User: What surface does this nanobody cover on its target, the transposase IS204/IS1001/IS1096/IS1165 zinc-finger domain-containing protein?

Target: MPAISYRGRAHPYLENKIPTLDDADGLGQFVRAGCGRCKTIRFHRPAEIRELIGQNIHILHLQGRFRCDQCGAKEYMTVEFKTLLAREIPGLVVRELVEVQWVKKPLWRDRRL

Starting nanobody: EVQLVESGGGLVRAGGSLRLSCAASLRTSDYRIYLMGWFRQDPGKEREFVAAIDWSGGSTSYPDSVKGRFTISKDNARNAVYLQMNNLKPEDTAVYYCAVLLRRRDNNSWILYWGQGTQVTVSS

Here is the predicted structure of the unmutated complex.
Amino acid sequence: MPAISYRGRAHPYLENKIPTLDDADGLGQFVRAGCGRCKTIRFHRPAEIRELIGQNIHILHLQGRFRCDQCGAKEYMTVEFKTLLAREIPGLVVRELVEVQWVKKPLWRDRRL
Amino acid sequence: EVQLVESGGGLVRAGGSLRLSCAASLRTSDYRIYLMGWFRQDPGKEREFVAAIDWSGGSTSYPDSVKGRFTISKDNARNAVYLQMNNLKPEDTAVYYCAVLLRRRDNNSWILYWGQGTQVTVSS
Repeated sequence: MPAISYRGRAHPYLENKIPTLDDADGLGQFVRAGCGRCKTIRFHRPAEIRELIGQNIHILHLQGRFRCDQCGAKEYMTVEFKTLLAREIPGLVVRELVEVQWVKKPLWRDRRL
Repeated sequence: EVQLVESGGGLVRAGGSLRLSCAASLRTSDYRIYLMGWFRQDPGKEREFVAAIDWSGGSTSYPDSVKGRFTISKDNARNAVYLQMNNLKPEDTAVYYCAVLLRRRDNNSWILYWGQGTQVTVSS
């Protein structure tokens, strides 16, 4: 099965060359999500993104998982695994994962008796 | 800080060829290109990997759906990548996006940029 056929995963060869959320977490990096249109910036912890998505994905597929909370668009999003200097961390605003909520979406099918 | 300029898309009959180009304009020396590649997207679907080339070693990667028909190449001096698409089929119709993965020289920071996309349409 090609590795790219599920949830935007890259081809297996390519996965060995591209950083993942687990790589970023192991290096103490942050995920910086920016909107090029609105100029908004959000910082996330890689481990919390990993928990939300439920799998270890690489940076190439993260852009598709972010949407600007001002304009709603995905196409202007930039994603960075960023190492911050120690002096940059005090006072940093991090968007924290509080909970994941589940809503029911019914799927119906007609069946002839 | 980074601009990607894509070109070369268009309309072509099945069996034909197109060559896509993408040039990256880096405004600072703080980053180096680690990898460039091409993805494509049908409406309502996630982007599909098409081709990638690693910047230092030149190793290439393709999915089976395009292997043997598409060739990615690079020009390091121009910070450009090219996709030669041969024996095109209607199922190759999509918007093609260039991607560049940059690595910061002084630490392990990584940043991904995407192009605006270029339409490729293959008619029967």

Expert: It covers target residues 11 to 19, a helical patch around I59 and L60, and the strand from T78 to K82. The binder's CDR3 pairs with that strand through backbone hydrogen bonds, while CDR1 and CDR2 meet target Y13, K17 and I18. All structures and binding outcomes here are computed, not measured. Numbering is sequential along each chain, with no antibody scheme. Each design is compared with the reference, the best one so far.

User: Binder L35, in CDR1, rests against target I18. Does L35Y improve binding?

Expert: No, a large regression is predicted, with no reliable pose. Tyrosine's longer, rigid ring may not fit where leucine does.

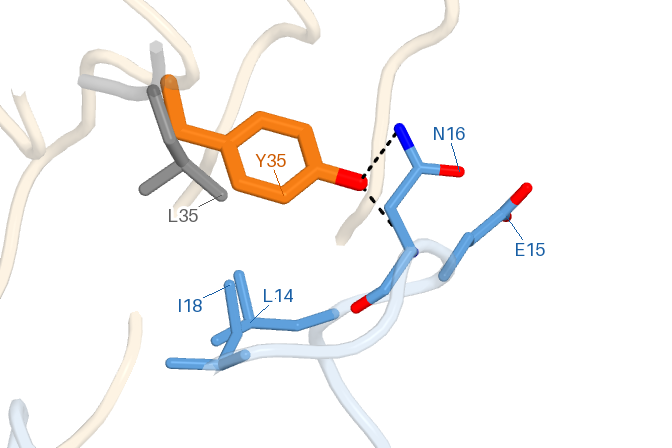
L35Y near target L14, E15 and I18, with the old side chain gray, the new one orange and target residues blue. Here and below, any dashes link polar atoms that lie close in one sampled model; the text follows the consensus of the predictions, so the two can differ.

User: Binder S61, in CDR2, touches target Y13. L112, in CDR3, lies against target I59 and L60 and pairs with V79's backbone. How would S61E with L112Q fare?

Expert: Likely better, and this becomes the reference. E61 still touches Y13. Q112 keeps the pairing, packs against I59 and V79, and hydrogen bonds to I59's backbone. Its amide may satisfy a polar group that leucine cannot, though either mutation could be responsible.

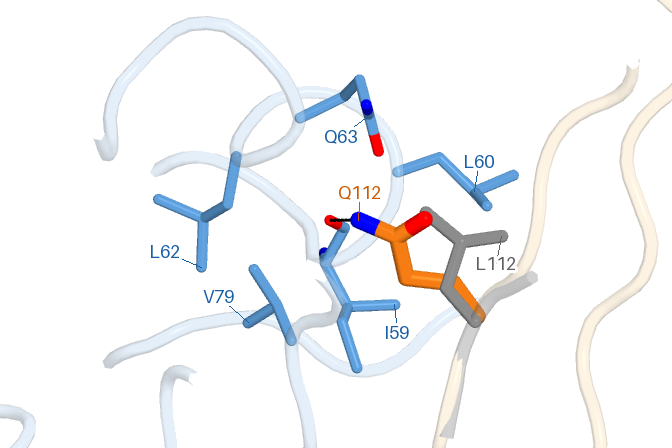
L112Q with target I59, L60 and V79.

User: Binder W110, in CDR3, contacts target P19 and F81 and pairs with F81's backbone. Should I expect a boost from W110F?

Expert: Yes, a boost is predicted, and the mutation is carried forward. F110 keeps the P19 contact and the pairing but no longer packs against F81. The smaller ring may sit more comfortably, although the contacts, with several lost elsewhere, do not explain the gain.

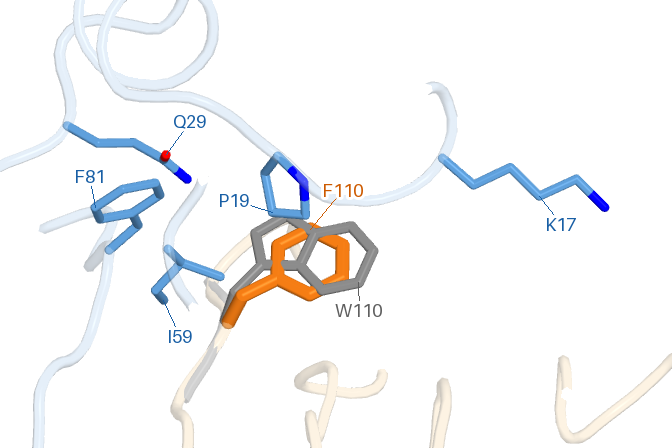
W110F with target P19 and F81.

User: Binder S59, in CDR2, grazes target L14, and L101, in CDR3, touches target I59. Is S59I with L101D a good idea or a bad one?

Expert: Bad; predicted binding drops sharply, and no convincing pose emerges. Burying a carboxylate against a hydrophobic patch is a plausible cost, but the bulkier isoleucine could contribute.

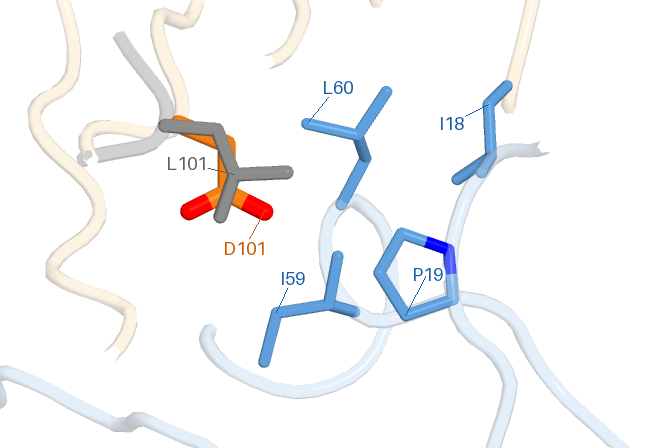
L101D with target I18, P19, I59 and L60.

User: Binder I53, in CDR2, brushes target L14, and I111, in CDR3, rests on target E80. What do I53F and I111L do to affinity?

Expert: They leave predicted affinity about where it is, so the reference stands. F53 has no lasting target contact, and L111 still meets E80, probably because leucine offers much the same bulk as isoleucine.

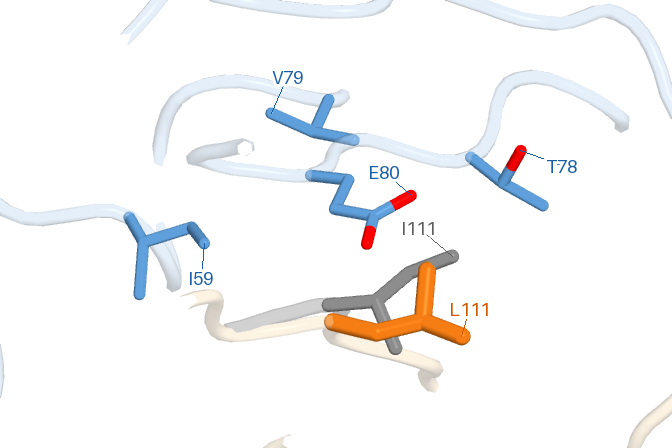
I111L with target T78, V79 and E80.

User: In CDR3, binder S109 hydrogen bonds to the backbone of target T83, and I111 lies on target E80. Is S109T with I111F an improvement?

Expert: No, the prediction is a large regression. The binder adopts a different pose, with both new residues grazing target I4 and T109 also brushing L60. Extra branching or ring bulk may disrupt the strand pairing.

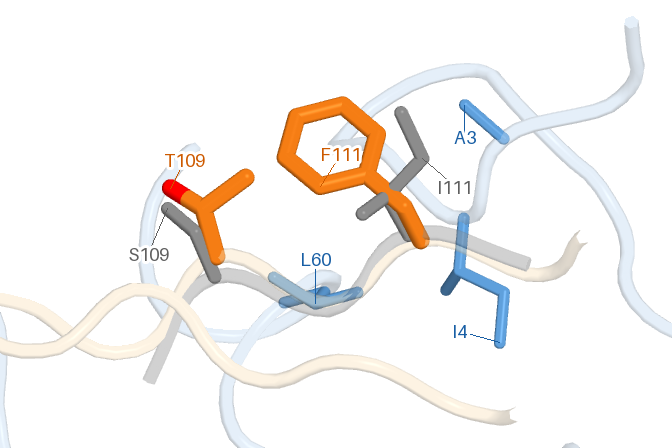
S109T and I111F, with the binders overlaid, near target A3, I4 and L60.

User: Binder A52, in CDR2, only just reaches target L14, and S109 has that bond to target T83. How would A52L with S109D compare?

Expert: Likely better, and both mutations enter the reference. L52 packs against target L14 and E15, and binder E61 now hydrogen bonds to their backbones. D109 keeps the original bond, adds bonds to target Q29 and T83, and contacts K82. Filling space and adding polar partners may both help, apparently outweighing the like charge of nearby target E80.

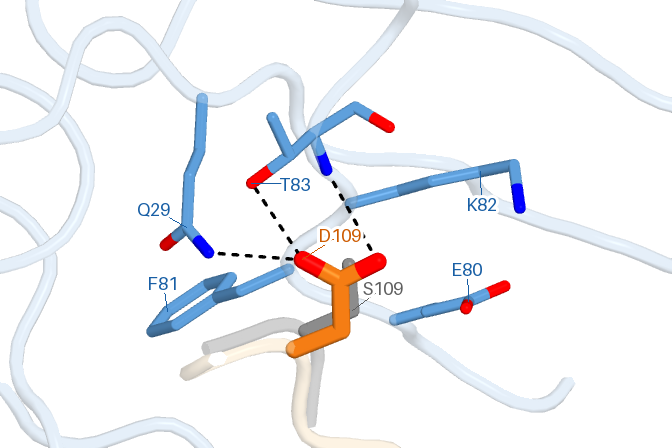
S109D with target Q29, E80, K82 and T83.

User: Binder D109 bonds to target Q29 and T83, and Y113, also in CDR3, lies on target T78. Should I expect a boost from D109R with Y113L?

Expert: No, expect a steep decline, with no dependable pose. Arginine puts a long, positive side chain near target K82, while leucine removes the ring over T78. Either could be the cause.

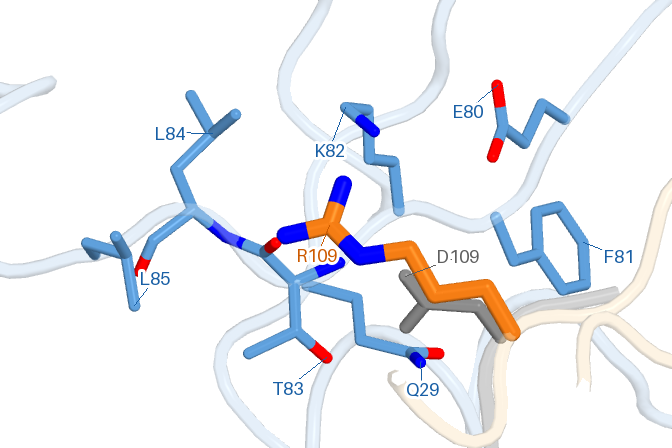
D109R, laid onto the reference's pose, with target Q29, K82 and T83.

User: Binder L101 touches target I18 and I59, while F110 rests on target P19 and pairs with F81. L101F with F110I: good idea or bad?

Expert: Bad; modelled binding drops. The pose shifts, and F101 meets I18 and L60. I110 keeps the pairing and touches P19 and F81, but binder F49 and L52 lose target E15. Both replacements are hydrophobic, which suggests that shape matters here too.

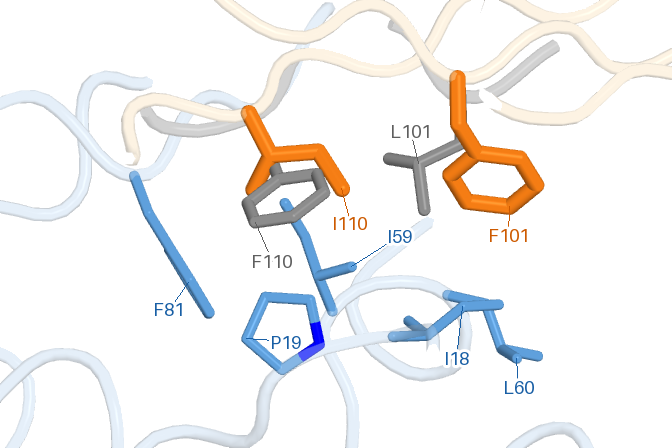
F110I and L101F with target I18, P19, L60 and F81.

User: Binder T60, in CDR2, skims target L14, and F110 sits on target P19. What do T60G and F110Q do to affinity?

Expert: They reduce it in the prediction. G60 makes no consistent contact, while Q110 retains P19 and the backbone pairing. An amide may cover proline less well than a ring does, or glycine may loosen CDR2.

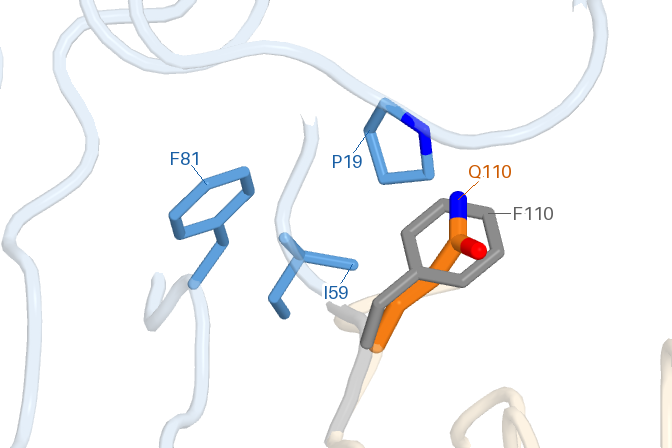
F110Q with target P19, I59 and F81.

User: Binder S59 lightly touches target L14, and D109 bonds to target Q29 and T83. Does S59Y with D109F improve binding?

Expert: No, a large regression is predicted, and the binder has no trustworthy placement. Phenylalanine cannot make aspartate's side-chain hydrogen bonds, and either new ring might crowd the interface.

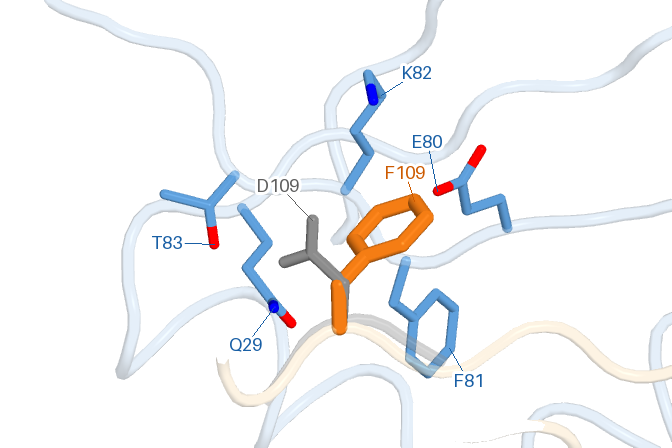
D109F, laid onto the reference's pose, with target Q29, K82 and T83.

User: Binder E61 touches target L14 and bonds to the backbones of L14 and E15. How would the reversion E61S fare?

Expert: Likely on par with the reference, which keeps E61. Serine contacts target Y13 and L14 and still bonds to L14's backbone. A small polar group seems sufficient, hinting that L112Q supplied the earlier shared gain.

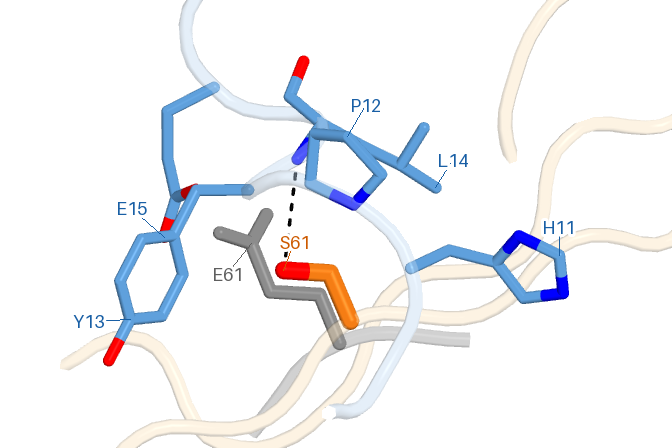
E61S with target Y13, L14 and E15.

User: Binder L35 leans on target I18, and E61 bonds to the backbone of target L14 and E15. Should I expect a boost from L35Q with E61L?

Expert: No, expect a decline. Q35 only grazes target K17 and I18, and L61 only grazes Y13. Hydrophobic packing and backbone hydrogen bonds disappear together, so either loss could account for it.

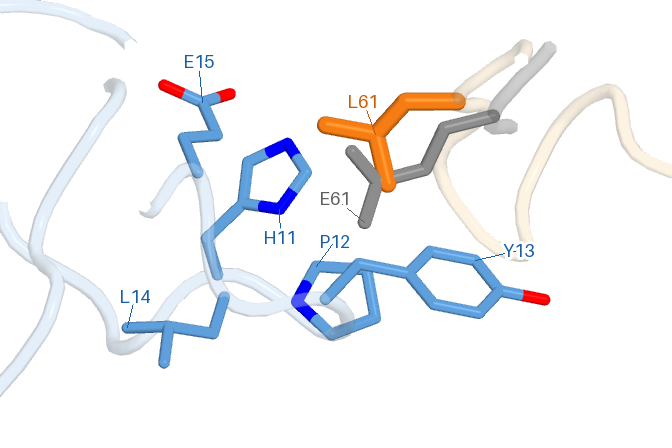
E61L with target Y13, L14 and E15.

User: Binder Y31, in CDR1, hydrogen bonds to target E80. Is Y31K a good idea?

Expert: Neither good nor bad; predicted binding holds steady, and Y31 stays. Despite its opposite charge, K31 hardly reaches E80. The tyrosine's bond probably contributes little.

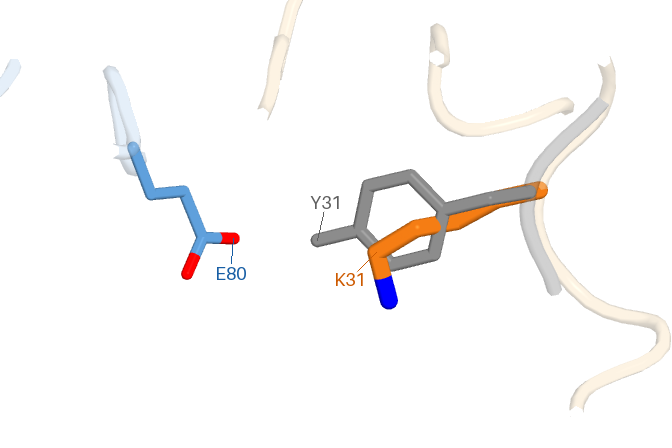
Y31K with target E80.

User: With binder Y31 bonded to target E80 and F110 on target P19, what do Y31W and F110Y do to affinity?

Expert: They leave predicted affinity about the same, and neither is kept. W31 packs against E80, while Y110 preserves the P19 contact and the pairing with target F81. Tyrosine presumably offers the same ring face as phenylalanine.

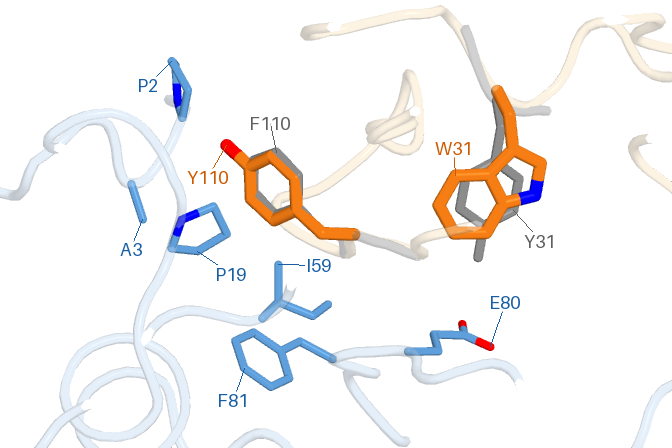
F110Y and Y31W with target P19, E80 and F81.

User: Binder Q112 contacts target I59, L60 and V79, with backbone bonds to T78 and V79. Is Q112M an improvement?

Expert: No, a regression is predicted. M112 keeps L60 and the V79 pairing but loses the other contacts, and binder L52 loses its packing on target L14 and E15. Methionine is similar in length, so glutamine's polar tip may help seat the binder.

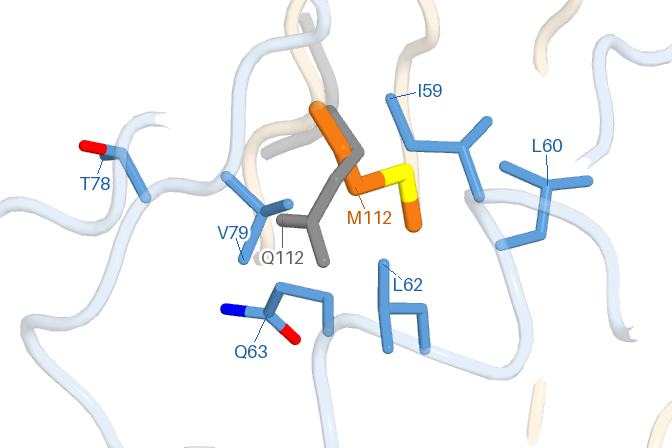
Q112M with target I59, L60, T78 and V79.

User: Binder I53 brushes target L14, and Y113 covers target T78. How would I53V with Y113Q fare?

Expert: Likely far worse than the reference, with no credible pose. Both designs that replace Y113 fare this way, pointing to its ring, although each carries a second mutation.

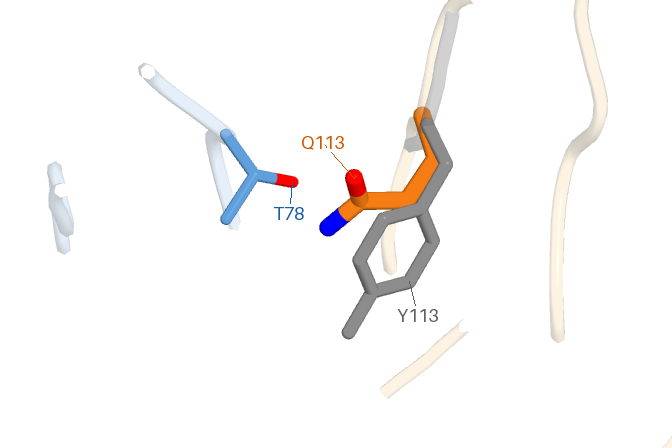
Y113Q, laid onto the reference's pose, with target T78.

User: Binder E61 bonds to the backbone of target L14 and E15, while Q112 sits among target I59, L60, T78 and V79. Should I expect a boost from E61S with Q112L?

Expert: No, expect a decline. S61 bonds to the backbone of target Y13. L112 keeps I59, L60 and the V79 pairing but loses the T78 bond and the packing on V79. Since E61S alone changes little, losing glutamine is the likelier cause.

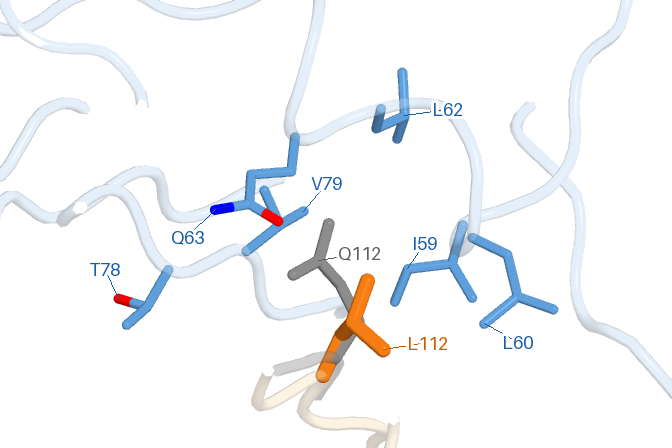
Q112L with target I59, L60, T78 and V79.

User: Which design is best overall, and what does this target want?

Expert: The best carries A52L, S61E, S109D, W110F and L112Q. It is predicted to bind far better than the start, with a confidently modelled interface.

Final nanobody: EVQLVESGGGLVRAGGSLRLSCAASLRTSDYRIYLMGWFRQDPGKEREFVALIDWSGGSTEYPDSVKGRFTISKDNARNAVYLQMNNLKPEDTAVYYCAVLLRRRDNNDFIQYWGQGTQVTVSS

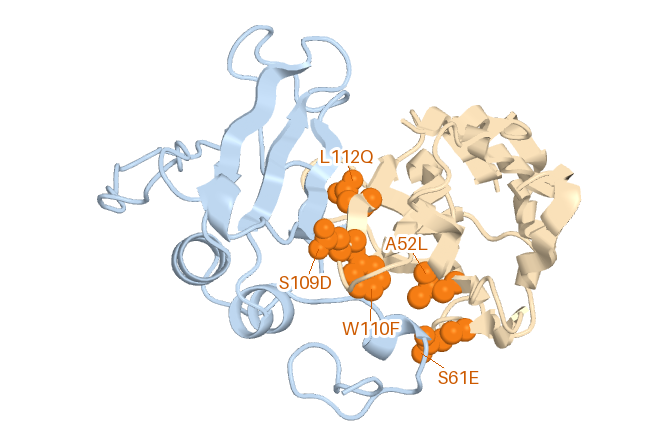
The whole final complex, with the target pale blue, the binder pale orange and the changed side chains as orange spheres.

The predictions favor a CDR3 paired with the target strand at V79 and F81. The clearest side-chain preferences are a single aromatic ring at binder 110, over target P19, and glutamine at 112, beside target I59 and L60. Evidence from paired mutations supports aspartate at 109 for target Q29 and T83, isoleucine or leucine at 111 over E80, and tyrosine at 113 over T78.

Elsewhere they favor leucines at binder 35 and 101 against target I18, leucine at 52 against target L14 and E15, and a hydrogen-bonding side chain at 61. Binder positions 31 and 53 appear more tolerant.

They argue against tyrosine at binder 35 and methionine or leucine at 112. Less certainly, since these mutations come in pairs, they discourage bulk at 59 or 109, charge at 101, and removing the ring at 110 or 113.